Client: The target is a eukaryotic protein containing a plectin/eS10 N-terminal domain. Its sequence is: MPKEDRDKIHRYLFQEGVVVAKKDFNQPKHEEIDTKNLYVIKALQSLTSKGYVKTQFSWQYYYYTLTEAGVEYLRDYLHLPEHIVPGTYMQDRSATVRPQRRY

The starting nanobody is: EVQLLESGGGEVQPGGSLRLSCAASGFTVSSHAISWYRQAPGKQREWVSVIARGGVTVYAESVKGRFTISRDNAKNTLYLQMSSLRAEDTAVYYCAKFGVSREFFGFYWGQGTLVTVKP

Co-folded model of the target and the binder:
Amino acid sequence: MPKEDRDKIHRYLFQEGVVVAKKDFNQPKHEEIDTKNLYVIKALQSLTSKGYVKTQFSWQYYYYTLTEAGVEYLRDYLHLPEHIVPGTYMQDRSATVRPQRRY
Amino acid sequence: EVQLLESGGGEVQPGGSLRLSCAASGFTVSSHAISWYRQAPGKQREWVSVIARGGVTVYAESVKGRFTISRDNAKNTLYLQMSSLRAEDTAVYYCAKFGVSREFFGFYWGQGTLVTVKP
């Protein structure tokens, strides 16, 4: 999958800690992440196999939750400083000192 | 500060219905995935249902077709409508929001509300 799409999925997962995805190959886009639904499922499947995500599946839906190891992995992937965590990252986006927007 | 307050538990006969509520503060329920979990005596806490930010609902196989998760954004409250209750549904029910901070990793939980299904 393209790097841009992987980055979108990883940013969303770091921010929210949870992803819900329908097991539906006919769904062209994920409902909350601007990328293909298949890319979301495949990326989260890979992270689960590495111990960065916990997966629960029921009734055609995946419920993914981030693990503690997954937080550290995503921080490195996103090139974020050690003091940035999901909540802190959101708060920093409101300050004029840090002009970049989150989502 | 994130707080979750469950209510609506009680005793009910098999086949009966209950509606659980979870009043949330410190965050907006429509902006996050919010879940119900339950823990029966002597068992591990287990996932029951989730409502995603976008409103998609997902259920554990054991409750599918009997439970309905919903939210009221104006009241910042999560609900679990339970029907066709069975003895195995007896548990303390918790609502949960996932969070990560410098001092916290995992779910914020409420105090729980007890549901007892008696023959």

Where does it sit?

Consultant: Across target strands bearing Val18, Val20, Tyr61 and Tyr63, beside the acidic Glu16 and Glu32. All structures and binding effects here are computed, not measured. Each step edits the running best, initially this nanobody.

Client: Binder Arg53 forms a salt bridge with target Glu16 and a backbone hydrogen bond with Glu32; binder Arg102 grazes target His83 and Val85. Would R53Y/R102H tighten or loosen the grip?

Consultant: Loosen it greatly, by prediction, leaving no reliable placement. Losing the salt bridge may contribute, but neither edit is isolated.

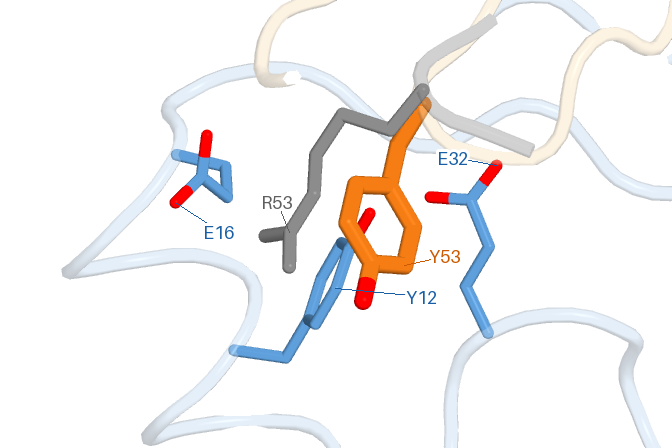
R53Y overlaid on the earlier pose near target Tyr12, Glu16 and Glu32, with the old side chain gray, the new orange and target residues blue. Each close-up shows one of several predicted models, with close polar atoms joined by dashes; the text goes by what most predictions agree on, which may be fewer bonds.

Client: Binder Gly54 has a backbone hydrogen bond to target Glu32, and binder Val56 rests against target Tyr61. What happens with G54A/V56T?

Consultant: Predicted binding improves, making this the running best. Both contacts survive, and Ala54 adds packing against Glu32. Its methyl may fill a small gap, though threonine's polarity could also suit this acidic edge.

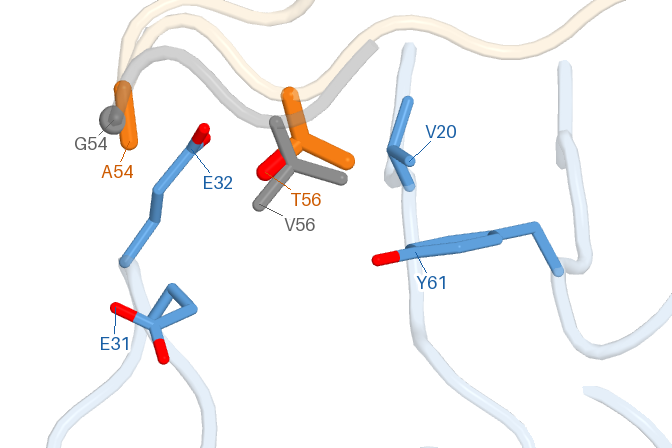
G54A/V56T with target Val20, Glu31, Glu32 and Tyr61.

Client: Binder Arg53 still pairs with target Glu16, and binder Phe105 lies against target Thr67, Glu68 and Val71. Hypothetically, would R53Q/F105V make binding worse or better?

Consultant: Much worse in the model, with no trustworthy pose. Giving up a charge and a ring together may remove too much support from this design.

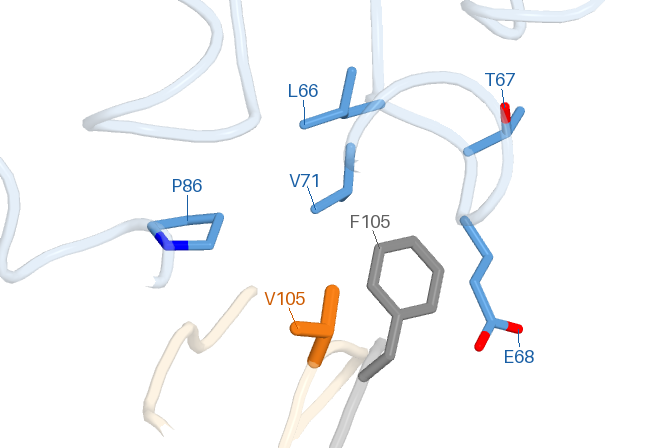
F105V overlaid on the earlier pose near target Thr67, Glu68 and Val71.

Client: Binder Val50 and Val58 touch target Tyr63 and Tyr61, respectively. Briefly: V50L/V58L and binding?

Consultant: A severe predicted loss, without a convincing complex. One or both longer leucines may crowd the tyrosines, so the valines stay.

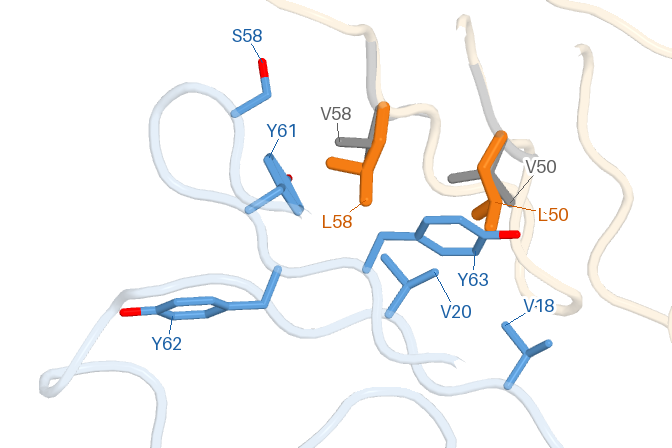
V50L/V58L overlaid on the earlier pose near target Tyr61 and Tyr63.

Client: Binder Arg53 holds target Glu16 and Glu32, while binder Arg102 now meets target Tyr103. Would R53W/R102M tighten or loosen the grip?

Consultant: Loosen it sharply, the prediction says, and no dependable pose emerges. Both designs with an aromatic at binder position 53 fare badly, suggesting a poor fit, but both also change Arg102.

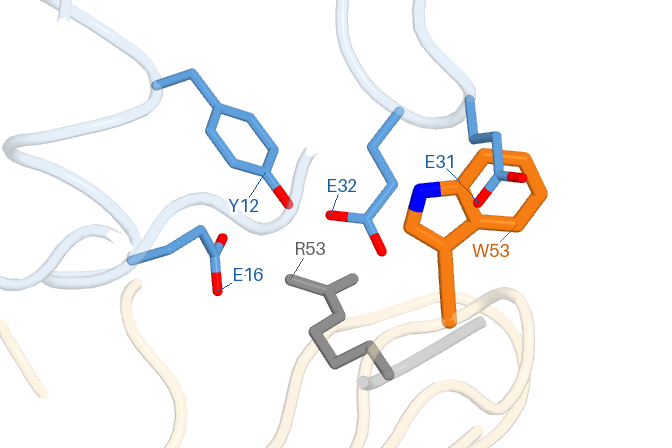
R53W with target Tyr12, Glu16, Glu31 and Glu32.

Client: Binder His32 hydrogen-bonds to target Glu16, and binder Ala54 nestles against target Glu32. What happens if we go with H32Y/A54G?

Consultant: Computed binding gets far weaker, and placement becomes uncertain. The starting design tolerates glycine, so suspicion falls on the larger tyrosine disrupting histidine's bond.

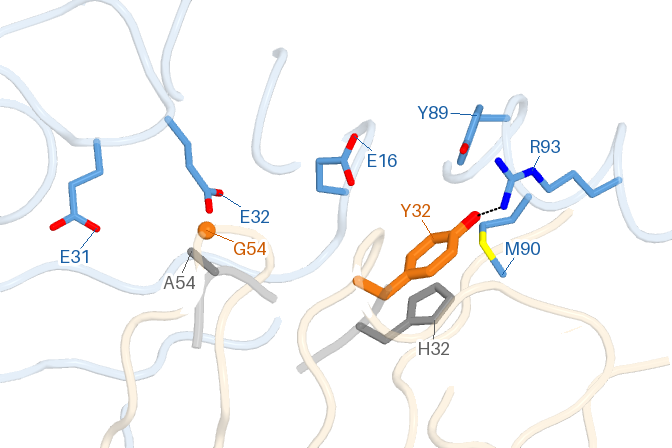
H32Y/A54G with target Glu16, Glu31 and Glu32.

Client: Binder Ser31 just brushes target Glu16; binder Phe98 covers target Gly17, Val18 and Leu66. Would S31F/F98S make binding worse or better?

Consultant: Neither, as modelled, so the running best stands. Binder Phe31 remains peripheral, while Ser98 touches target Gly17 and hydrogen-bonds to Glu16's backbone. The pose shifts, and binder Val100 trades target Pro86 for Phe14. These gains may offset the lost ring.

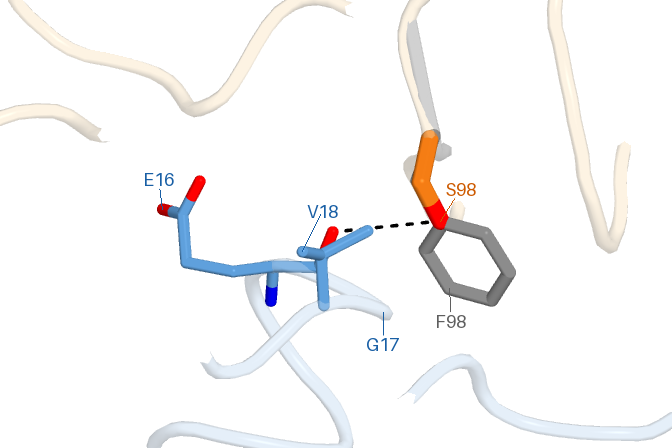
F98S near target Glu16, Gly17 and Val18, with the old binder overlaid on the new pose.

Client: Binder Arg53 has its salt bridge to target Glu16, and binder Tyr59 a backbone hydrogen bond to target Ser58. Briefly: R53Q/Y59F and binding?

Consultant: Improves it, by prediction; both edits carry forward. Binder Gln53 hydrogen-bonds to target Tyr12 and leans on Glu32, binder Ala54 reaches target Glu31, and Phe59 keeps the backbone bond. The salt bridge thus seems replaceable by a neutral polar contact.

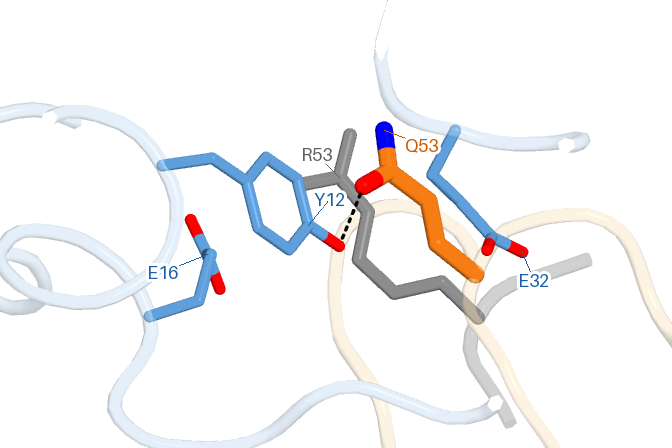
R53Q with target Tyr12, Glu16 and Glu32.

Client: Binder Phe27 has no consistent target contact, and binder Ser31 only skims target Glu16. Would F27L/S31Y tighten or loosen the grip?

Consultant: Loosen it drastically in the model, which settles on no clear pose. The contacts don't explain this; perhaps Phe27 supports its loop from within.

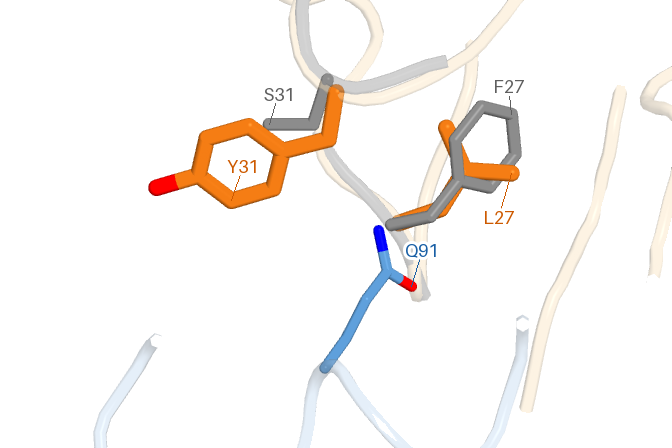
F27L/S31Y overlaid on the earlier pose near target Gln91.

Client: Binder Phe59 bonds through its backbone to target Ser58. What happens with F59S?

Consultant: Expected binding improves, giving a new running best. The pose shifts and the bond persists, as it needs no ring. That contact alone doesn't explain the gain.

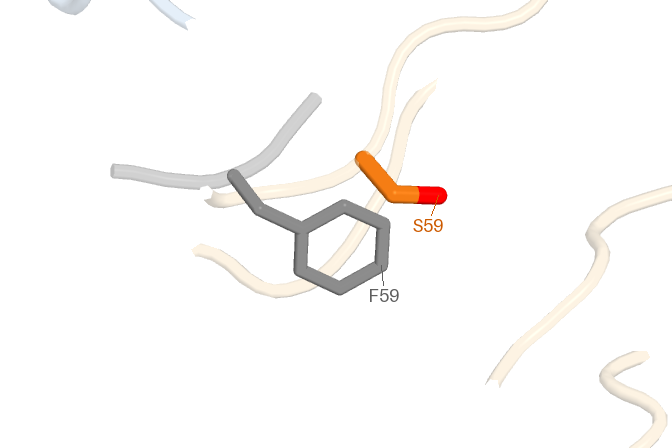
F59S, with no target residue near enough to draw.

Client: Binder Phe107 sits against target Thr65. Hypothetically, would F107W make binding worse or better?

Consultant: Worse, by prediction. Tryptophan reaches target Val18 as well as Thr65, but the pose moves. Accommodating the bigger ring may cost more than the added contact returns.

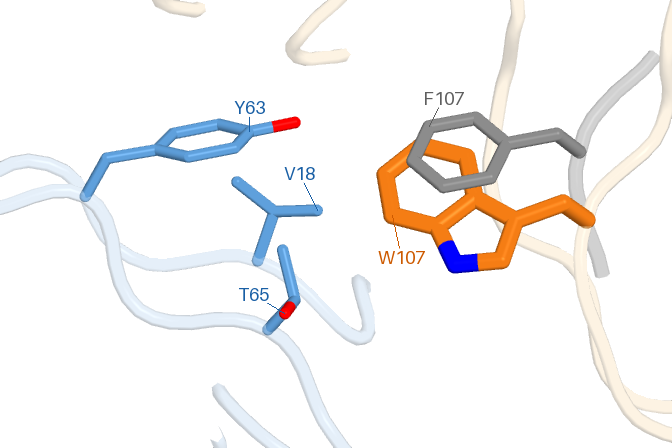
F107W with target Val18, Tyr63 and Thr65.

Client: Binder Ser35 hydrogen-bonds to target Tyr63, and binder Ala52 touches target Val20. Briefly: S35I/A52T and binding?

Consultant: Impairs it, as computed. Both replacements touch the same partners in a shifted pose, but Ile35 loses the hydrogen bond. That loss, or the added branching at either position, may be responsible.

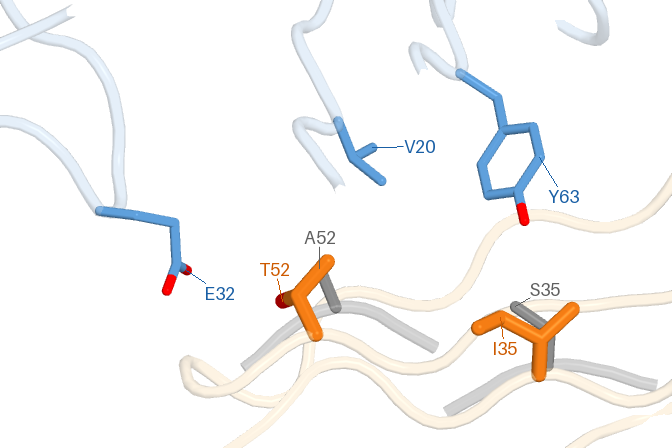
S35I/A52T with target Val20, Glu32 and Tyr63.

Client: Binder Ala33 meets target Val18; binder Thr56 now hydrogen-bonds to target Glu31 besides touching Tyr61. Would A33R/T56S tighten or loosen the grip?

Consultant: The predicted grip is far looser, with no credible pose. A long, charged arginine probably fits poorly against Val18, though losing threonine's methyl could matter too.

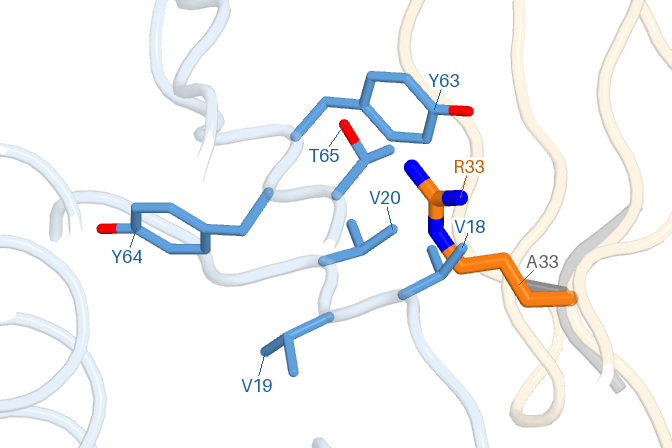
A33R overlaid on the earlier pose near target Val18, Val20 and Tyr63.

Client: Binder Phe98 covers target Gly17, Val18 and Leu66, and binder Phe105 spans target Leu66 to Glu68, plus Val71. What happens with F98D/F105M?

Consultant: Modelled binding gets much weaker, and the pose is unresolved. Since serine is tolerated at binder position 98 in an earlier pairing, aspartate's charge near target Glu16 is a plausible cause, though not an isolated one.

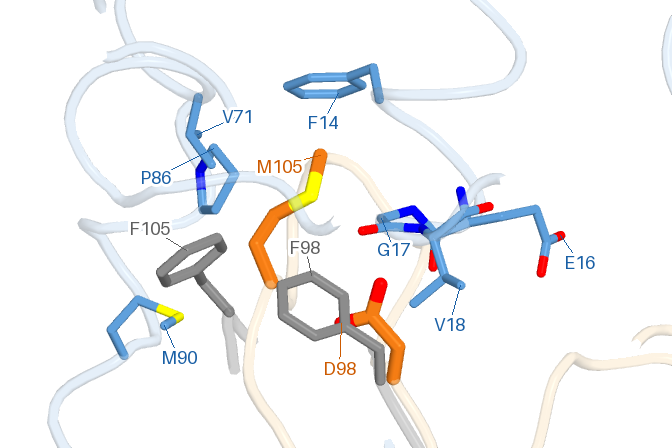
F98D/F105M overlaid on the earlier pose near target Glu16, Gly17, Val18 and Val71.

Client: Binder Arg102 now hardly reaches target Val85, and binder Phe105 holds that same patch. Would R102E/F105V make binding worse or better?

Consultant: Better, by prediction, and both edits are kept. In a shifted pose, binder Glu102 makes a backbone hydrogen bond to target His83. Binder Val105 nestles among target Phe14, Val71 and Ile84, pairing backbones with Val85 and Gly87. Binder Phe98 and Val100 gain target Gln15, and binder Phe104 gains target Gly87. The loop seems to lie along the target like a strand. F105V also appears in a much poorer design, so context probably matters.

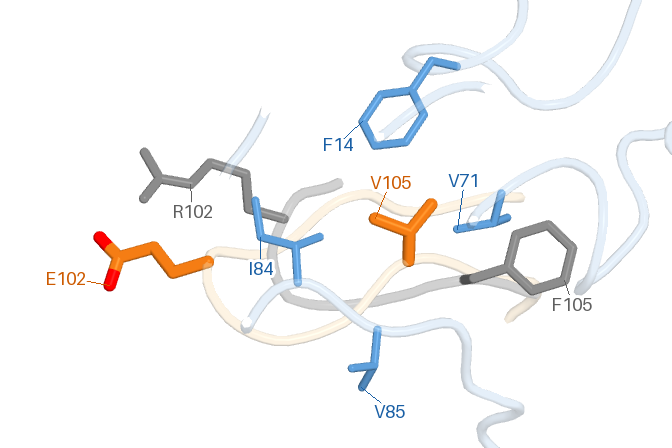
R102E/F105V near target Phe14, Val71, Ile84 and Val85, with the old binder overlaid on the new pose.

Client: Binder Ser35 bonds to target Tyr63; binder Phe107 now touches target Val18 and Thr65 and pairs backbones with Tyr89. Briefly: S35W/F107L and binding?

Consultant: Impairs it heavily in the model, leaving no reliable arrangement. Tryptophan probably crowds Tyr63, and leucine may cover less than the ring it replaces.

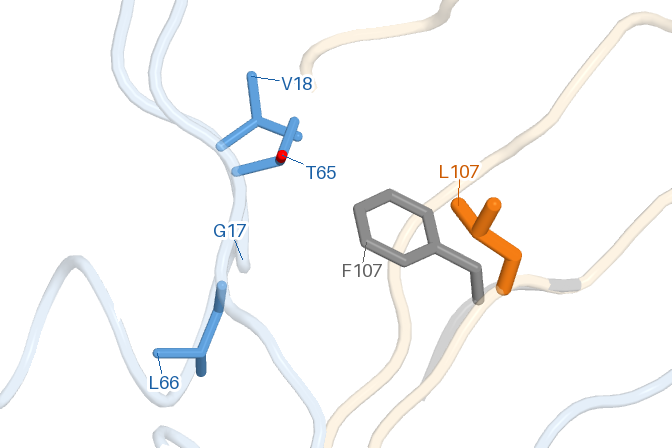
F107L overlaid on the earlier pose near target Gly17, Val18, Thr65 and Leu66.

Client: Which design is best overall?

Consultant: The one carrying R53Q/G54A/V56T/Y59S/R102E/F105V, predicted to bind far better than the start, with a confidently modelled interface: EVQLLESGGGEVQPGGSLRLSCAASGFTVSSHAISWYRQAPGKQREWVSVIAQAGTTVSAESVKGRFTISRDNAKNTLYLQMSSLRAEDTAVYYCAKFGVSEEFVGFYWGQGTLVTVKP

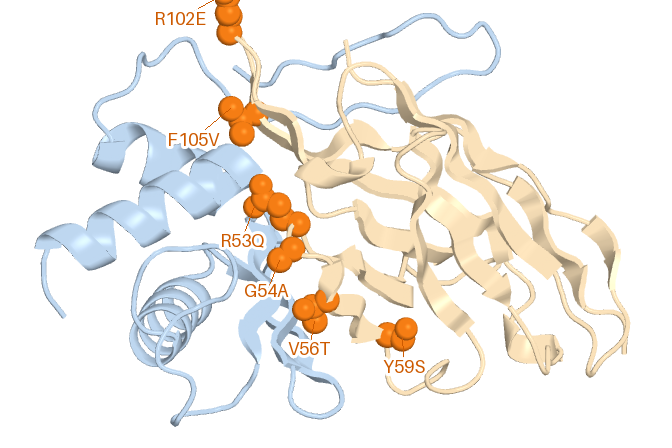
The whole final complex, with the target pale blue, the binder pale orange and side chains changed from the start as orange spheres.

Client: What does this target want from a binder?

Consultant: The predictions favor compact binder residues over the target's strands: Ala33, Val50, Ala52 and Val58, plus Ser35 bonding to target Tyr63, with binder Trp47 alongside. At the acidic edge they favor polar side chains, with binder His32, Gln53 and Thr56 bonding to target Glu16, Tyr12 and Glu31, respectively, and little Ala54 against target Glu32.

In the binder's long CDR3 loop, they favor hydrophobic packing from Phe98, Val105 and Phe107, with backbone pairing from binder Glu103, Val105, Phe107 and Trp109 along target Val85, Gly87, Tyr89 and Gln91.

They disfavor tryptophan at binder position 107. Less certainly, because those edits come in pairs, they argue against extra bulk at binder positions 32, 33, 35, 50, 52 and 58, aromatics at 53 and negative charge at 98.